# Substitutions in a minibinder against a DinB-like protein

The target was a bacterial DinB-like domain-containing protein.

Target sequence: MNPTTLDALADFPRQLEAQFAAVPDGYARWTPDDWTGMPSEHFSPLGQLCHVRDIEIDGYHVRLRRMLDEDRPLLVSVDGDALALARRYDDAYASDVLAAFRAARRETLDLVSRLTPEQFARTGEFEGYGPLTVRGLIHYLCSHDQQHLAGMQWLLGKIDAARYAR

Starting binder sequence: MTMREHLRELVAKHREIDEVTGLVMAPEFARQFKALHRKLFKEFVEANAGQEVESPANRPGSPRSAREYRVAMYREVIALHAEQEAAK

Co-folded model of the target and the binder:
Amino acid sequence: MNPTTLDALADFPRQLEAQFAAVPDGYARWTPDDWTGMPSEHFSPLGQLCHVRDIEIDGYHVRLRRMLDEDRPLLVSVDGDALALARRYDDAYASDVLAAFRAARRETLDLVSRLTPEQFARTGEFEGYGPLTVRGLIHYLCSHDQQHLAGMQWLLGKIDAARYAR
Amino acid sequence: MTMREHLRELVAKHREIDEVTGLVMAPEFARQFKALHRKLFKEFVEANAGQEVESPANRPGSPRSAREYRVAMYREVIALHAEQEAAK
């Protein structure tokens, strides 16, 4: 597995926490009127944290387990809007969400650290992405991390504009 | 049939699922919901085309996109599921 990819996965919780810490008081649930140009799902800063936690636990943990245990499984996408509404993201506590995410990412990293070359090469299908390997799935996890870091920066820019450029 | 009437039928088909998170995550529900969303949004857009100086996206208080329509559908699913659970 590419060591730069593994380093990025390991550092992502710190980066996410740092970017959320930059959100001004009172803006954790803030959303813009216009989402044009948003690189990730259309969630508030707090919603971004909840989404990342849930995609790790209900998405990537499940997908990894299936790719390792089944022969060419069809992995499903998760509807983030459905989860956000069903799980009431706006009622979450950021510290609890971040703690749950850090624990979930540690489980991911522990698992990946123990994978054999044969396990990395196992194949399946991923709805929306097509055929992939376990190694490819881990690249997609890293891509998802970066998408949400970009989304957080986009939100910080919009919040800054709402506060100082009107 | 209205969006709410369609969704009532869909939620009723899955009445064995007590938790709304389990419902929206269930593969068969998700498949049926996706099909219904495509159908209803297409019909919504077409029903408004003859009046179309305005798209559904431009009407005050209306869903402005397929995503907004889908989110409105999920809000109805959650409400209908709660009604169904309360009646048990």
């Amino acid at each position: 597995m590419n060591p730069t990819t593994l380093d990025a996965l390991a550092d992502f919780p710190r980066q996410l926490e740092a970017q959320f810490a930059a959100v001004p008081d009172g803006y954790a649930r803030w959303t813009p009127d216009d989402w044009t140009g948003m690189p990730s799902e259309h969630f508030s800063p707090l919603g971004q944290l909840c989404h990342v936690r849930d995609i790790e636990i209900d998405g990537y943990h499940v997908r990894l387990r299936r790719m390792l245990d089944e022969d060419r499984p069809l992995l499903v996408s998760v509807d983030g809007d459905a989860l956000a509404l069903a799980r009431r993201y706006d009622d979450a506590y950021a510290s609890d969400v971040l703690a749950a995410f850090r624990a979930a990412r540690r489980e991911t990293l522990d698992l990946v650290s123990r994978l054999t070359p044969e396990q990395f090469a196992r194949t399946g299908e991923f709805e929306g992405y097509g055929p992939l390997t376990v190694r490819g799935l881990i690249h997609y996890l890293c891509s998802h991390d970066q998408q949400h870091l970009a989304g957080m920066q986009w939100l910080l820019g919009k919040i800054d504009a709402a506060r100082y450029a009107r | 049939m209205t969006m709410r009437e369609h969704l009532r039928e869909l939620v009723a088909k899955h009445r064995e699922i007590d938790e709304v998170t389990g419902l929206v995550m269930a593969p068969e529900f998700a498949r049926q919901f996706k099909a219904l969303h495509r159908k209803l949004f297409k019909e919504f857009v077409e029903a408004n085309a003859g009046q179309e100086v305005e798209s559904p996206a431009n009407r005050p208080g209306s869903p402005r996109s397929a995503r907004e329509y889908r989110v409105a559908m999920y809000r109805e699913v959650i409400a209908l599921h709660a009604e169904q659970e309360a009646a048990k």

All structures were model-generated, and binding effects were predicted from them rather than measured.

## Helix 4 against the target's loops, and the helix 2 contact

Round 1. With binder Arg67 changed to Gln, the design ended up binding worse in the prediction. On helix 4, Arg67 had rested against target His42 and formed a salt bridge with target Asp81. Gln kept the His42 contact and added a hydrogen bond to it, while binder Thr21 and Tyr74 gained packing against target Arg87 and Asp81, respectively. These gains apparently did not repay the lost charge pair, and the starting design remained the parent.

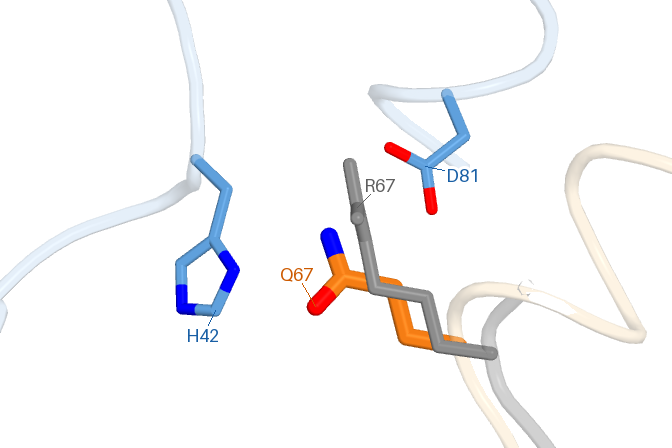
Arg67 to Gln beside target His42 and Asp81, with the old side chain in gray, the new one in orange and target residues in blue. Only one of the repeated predictions is pictured each time, with dashes for its possible hydrogen bonds; some don't hold up in repeat predictions, and the text doesn't count them.

Round 2. Thr21 to Val was worth a look, because it severely impaired predicted binding. On binder helix 2, Thr21 had only grazed target Leu83, Ala86 and Arg87, yet the variant could not be placed reliably on the target. Val is nearly the same shape as Thr, which suggested that the hydroxyl mattered.

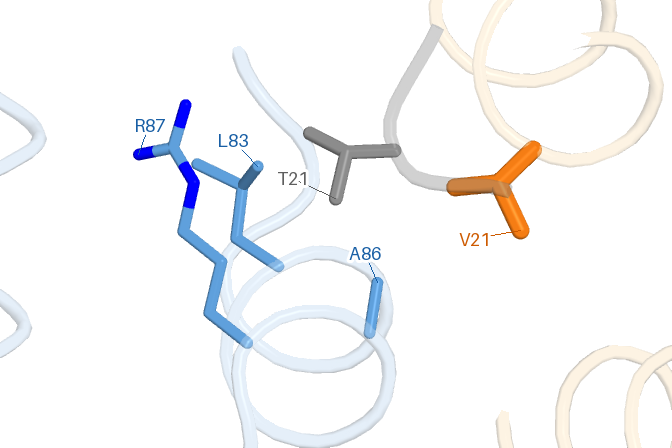
Thr21 to Val, overlaid on the parent's pose, with target Leu83, Ala86 and Arg87.

Round 3. In the modelled complex, the Arg64 to Gly variant bound more favorably than the parent. Arg64, on binder helix 4, had merely brushed target Asp33, and Gly made no lasting contact. The gain may have come from removing a long side chain that fitted poorly. Gly64 was carried forward.

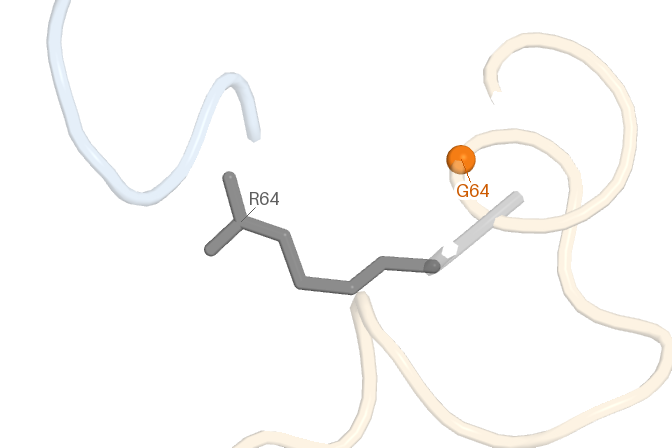
Arg64 to Gly, with the earlier binder overlaid on the new pose.

Round 4. Per the model, binding after Thr21 to Val, now alongside Gly64, moved sharply downward from the parent. Light contacts with target Leu83, Ala86 and Arg87 again gave way to an uncertain placement, so the change on helix 4 had not made this position more tolerant.

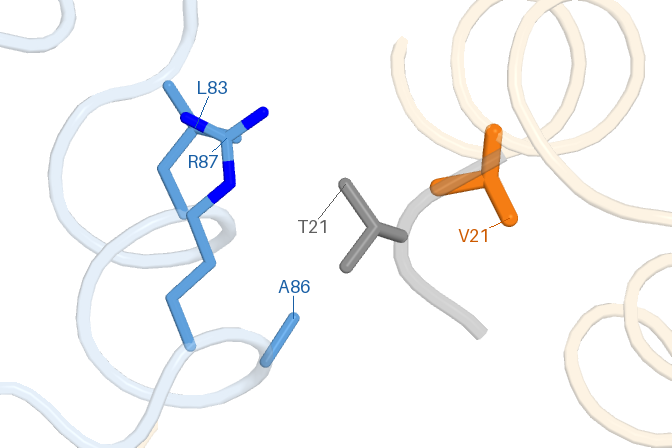
Thr21 to Val, overlaid on the Gly64 parent's pose, with target Leu83, Ala86 and Arg87.

Round 5. Arg67 to Lys was flagged as probably looser than the parent in the prediction. Lys retained the salt bridge with target Asp81 and the packing against His42, but lost a hydrogen bond to the His42 backbone. Charge alone seemed insufficient, perhaps because Arg's broad guanidinium group can serve both partners at once.

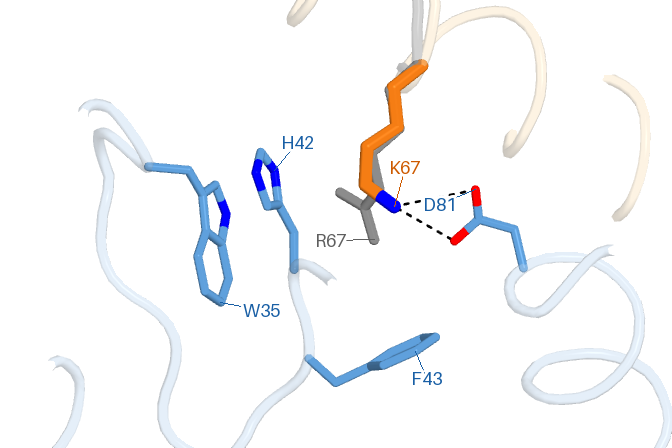
Arg67 to Lys among target Trp35, His42, Phe43 and Asp81.

Round 6. The Gly22 to Asp variant was predicted to bind far less strongly. Gly22, on binder helix 2, had no persistent target contact, and the variant had no dependable docked arrangement. An added side chain may have crowded the helix's approach to the target, though the contacts did not establish a cause.

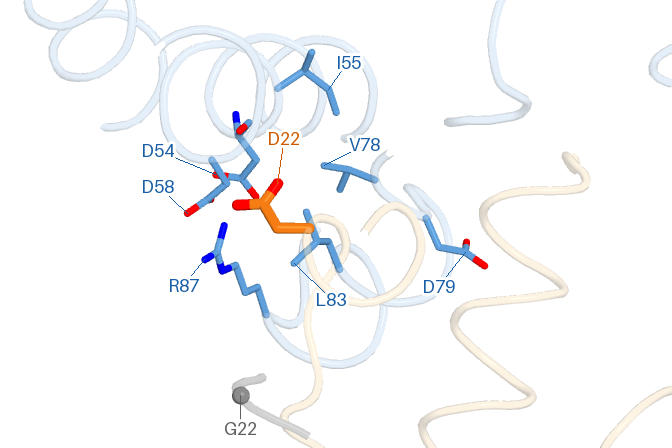
Gly22 to Asp, overlaid on the parent's pose, with target residues including Asp54, Asp58, Val78, Asp79 and Leu83.

Round 7. As for Gly64 to Gln, the binder ended up with better predicted binding. Where Gly had offered nothing, Gln hydrogen-bonded to the backbone of target Asp33 and Trp35 and lay against Trp35. Its amide appeared well suited to the exposed backbone of this loop. Binder Arg70 lost its salt bridge with target Asp79, but the variant became the parent.

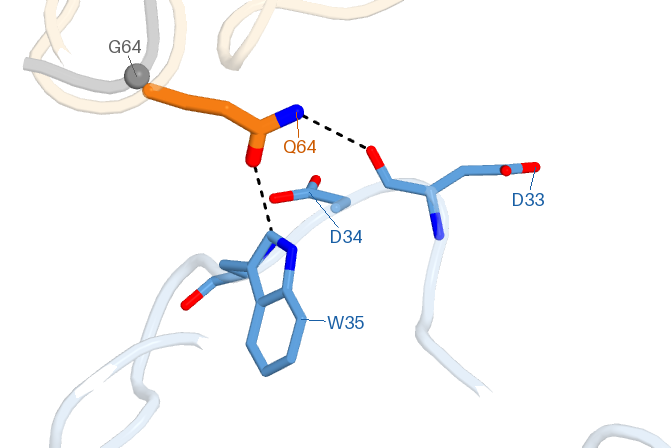
Gly64 to Gln beside target Asp33, Asp34 and Trp35.

Round 8. Arg70 to Lys merited a look, because it improved computed binding. In the parent, this helix 4 Arg paired only with target Asp81. Lys formed salt bridges with both Asp79 and Asp81 and also packed against Asp81, so its compact charged tip probably fitted better between the carboxylates. Lys70 joined Gln64 in the parent.

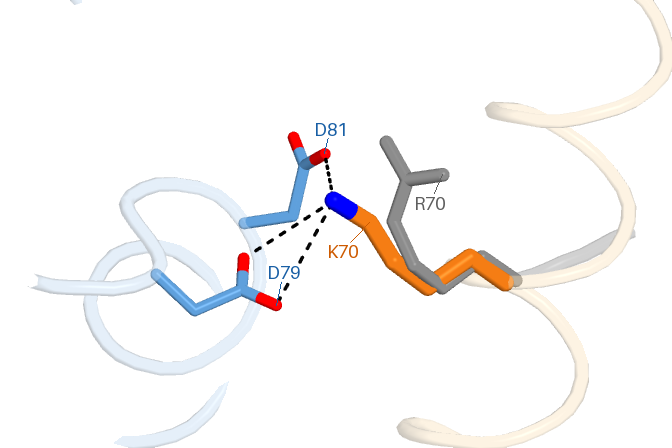
Arg70 to Lys with target Asp79 and Asp81.

## Helices 2 and 3 and the interface's surroundings

Round 9. In models of the complex, the Gly22 to Ala variant bound far less favorably than the parent. Binder Gly22 had no stable contact to lose, yet adding a methyl group left no trustworthy pose. Since neutral Ala fared like charged Asp, a need for Gly's small size or backbone freedom seemed likelier than charge repulsion.

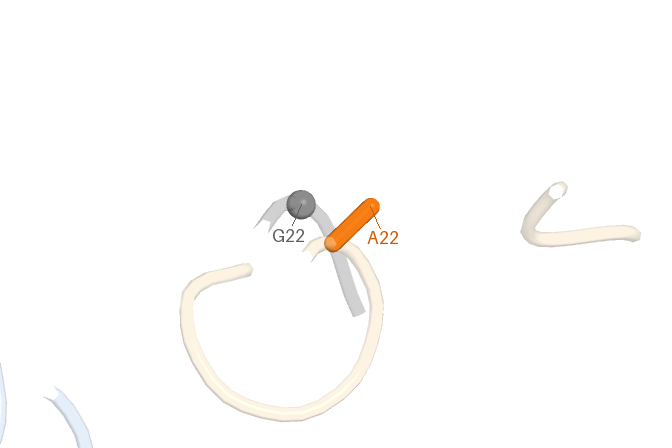
Gly22 to Ala on the binder, with no target residue near enough to draw.

Round 10. After Lys34 to Ala, modelled binding moved neither up nor down to any clear degree. Binder helix 3 lost its salt bridge with target Glu127, and binder Val20 lost its packing against target Ala86. The charge pair apparently added little, as is common where water competes for both partners. The parent kept Lys34.

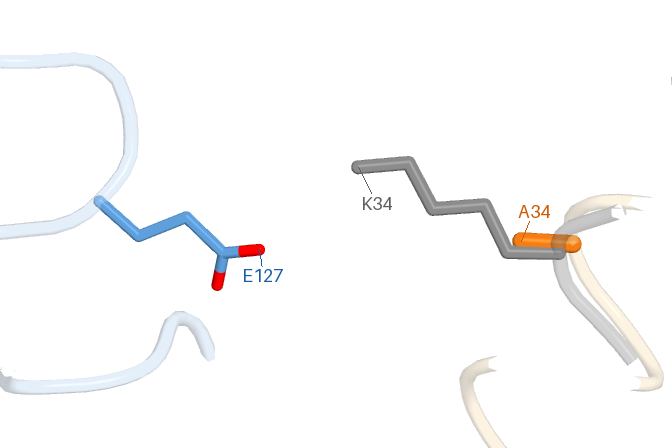
Lys34 to Ala opposite target Glu127.

Round 11. Gln51 to Ala was flagged as probably indistinguishable from the parent in computed binding. Neither residue at this binder loop position held a contact with the target, consistent with the neutral result. The substitution was not kept.

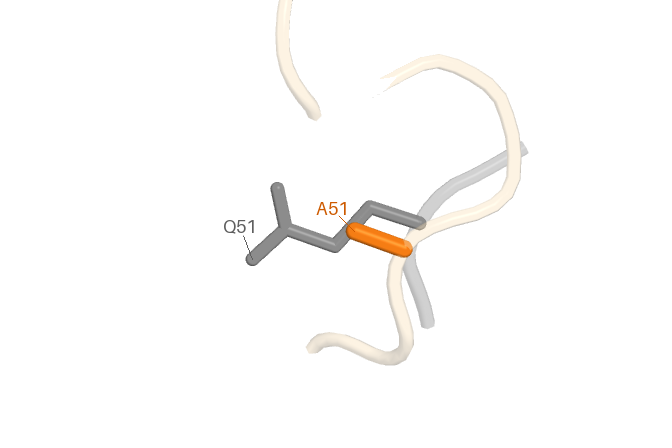
Gln51 to Ala on the binder, with no target residue in drawing range.

Round 12. The Met25 to Ile variant was expected to bind about as strongly as the parent. Both side chains reached from helix 2 to target Val78 and Leu83, suggesting that this hydrophobic patch accepted either shape. Elsewhere, binder Val71 gained contact with target Leu85, while binder Val20 lost contact with target Ala86. Met25 stayed.

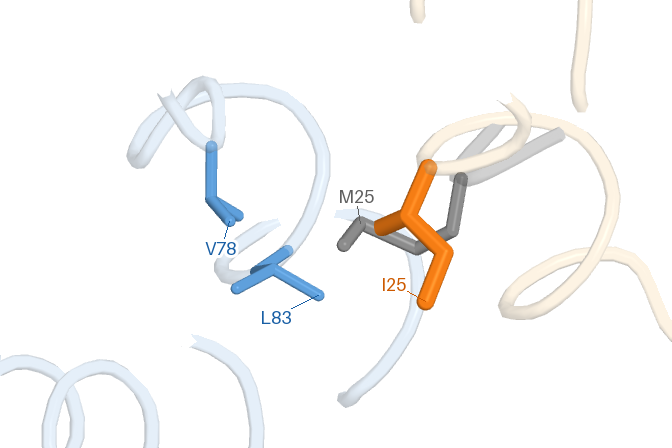
Met25 to Ile against target Val78 and Leu83.

Round 13. With Thr21 changed to Ile, the binder ended up binding far worse in the prediction. Thr's glancing contacts with target Leu83, Ala86 and Arg87 gave way to an unresolved placement. Like Val, Ile keeps the branched shape but lacks the hydroxyl, supporting the inference that this site favored a small polar residue. No hydrogen bond to the target confirmed that reading.

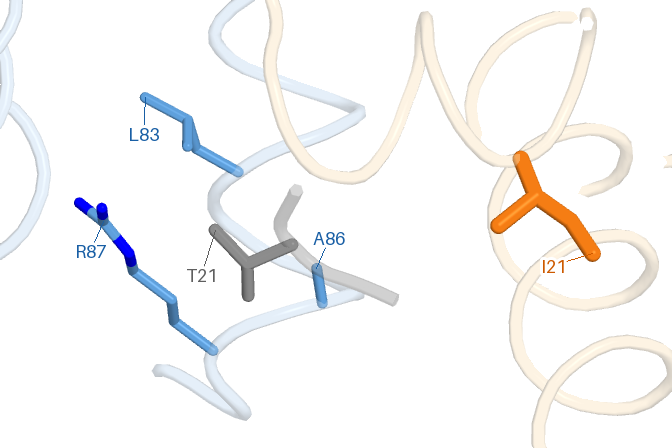
Thr21 to Ile, overlaid on the parent's pose, with target Leu83, Ala86 and Arg87.

## Helix 4 along target Asp81 and Leu85, and a binder loop

Round 14. Arg75 to Ile deserved a look, because it greatly weakened predicted binding. Arg75, on binder helix 4, had leaned on target Leu85, and the variant could not be docked with confidence. Although Ile might seem a natural partner for Leu, it may have lacked the necessary reach or flexibility. Losing a positive charge near an acidic surface could also have contributed.

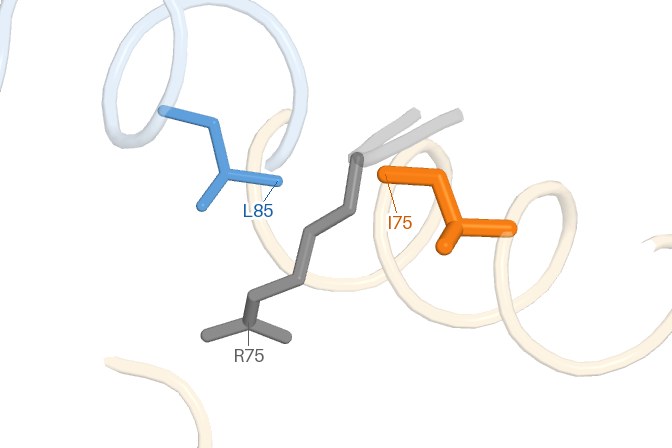
Arg75 to Ile, overlaid on the parent's pose, with target Leu85.

Round 15. In the computed complex, the Arg15 to Pro variant bound about as favorably as the parent. Neither residue engaged the target steadily, and the binder loop seemed to tolerate Pro's rigid backbone. Binder Val71 picked up packing against target Leu85 without evident benefit, and the parent was unchanged.

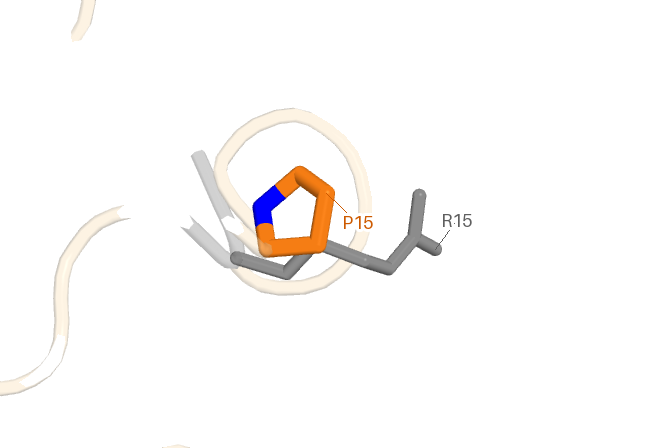
Arg15 to Pro on the binder, with no target residue close enough to show.

Round 16. According to the model, binding after Arg67 to Asn moved downward relative to the parent. Arg had packed against target His42 and Asp81, hydrogen-bonded to the His42 backbone and formed a salt bridge with Asp81. The shorter, neutral Asn managed only a hydrogen bond to Asp81. Like Gln and Lys, it appeared to do just part of Arg's job.

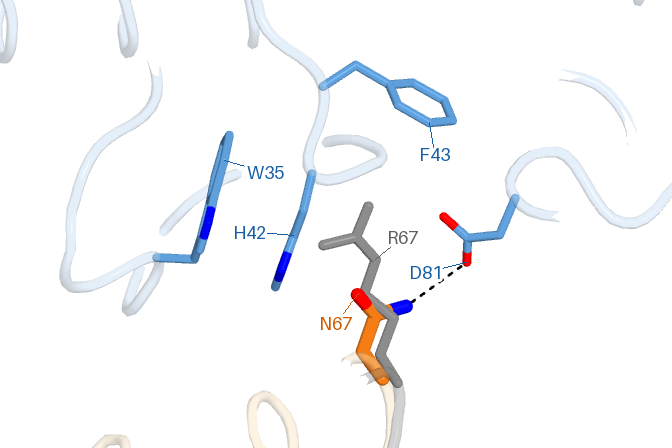
Arg67 to Asn among target Trp35, His42, Phe43 and Asp81.

Round 17. Val71 to Ala was flagged by the prediction as probably far looser than the parent. Val71, on binder helix 4, had sat against target Asp81, whereas Ala only skimmed target Leu85. Val's bulk may have filled the space beside Asp81 and sheltered its salt bridges with binder Arg67 and Lys70.

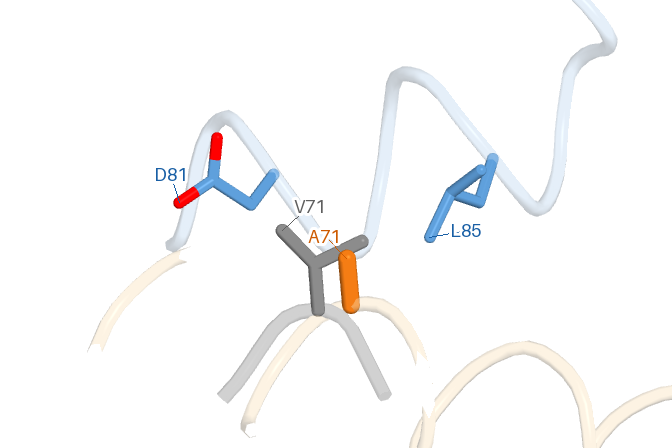
Val71 to Ala with target Asp81 and Leu85.

## The whole interface

The best design in the series was the round 8 variant, which differed from the start by Arg64 to Gln and Arg70 to Lys. It was predicted to bind far better than the start, with a confidently modelled interface.

Final binder sequence: MTMREHLRELVAKHREIDEVTGLVMAPEFARQFKALHRKLFKEFVEANAGQEVESPANRPGSPQSAREYKVAMYREVIALHAEQEAAK

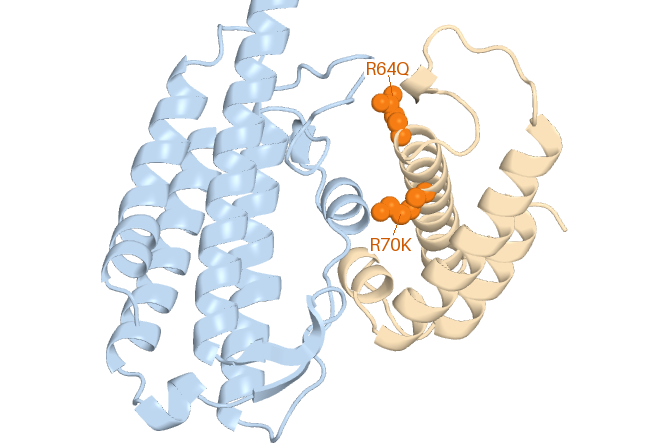
The final complex, with the target in pale blue, the binder in pale orange and the changed side chains, Gln64 and Lys70, as orange spheres.

The predictions favored a binder whose helix 4 surrounded target Asp79 and Asp81 with positive charge and close packing. That meant Arg67 to link target His42 and Asp81, Lys70 to pair with both aspartates, and Val71 to supply bulk. On either side, the amide of binder Gln64 met the target's Asp33 to Trp35 loop, and the long binder Arg75 reached target Leu85. Binder Tyr74 and Ile78 also lined the interface but were not varied.

On binder helix 2, the predictions favored small, polar Thr21, Gly22 with no side chain, and a hydrophobic Met or Ile at position 25. Binder positions 15, 34 and 51 tolerated the substitutions tried. The changes to avoid were Val or Ile at 21, added bulk at 22, Gln, Lys or Asn at 67, Ala at 71 and Ile at 75.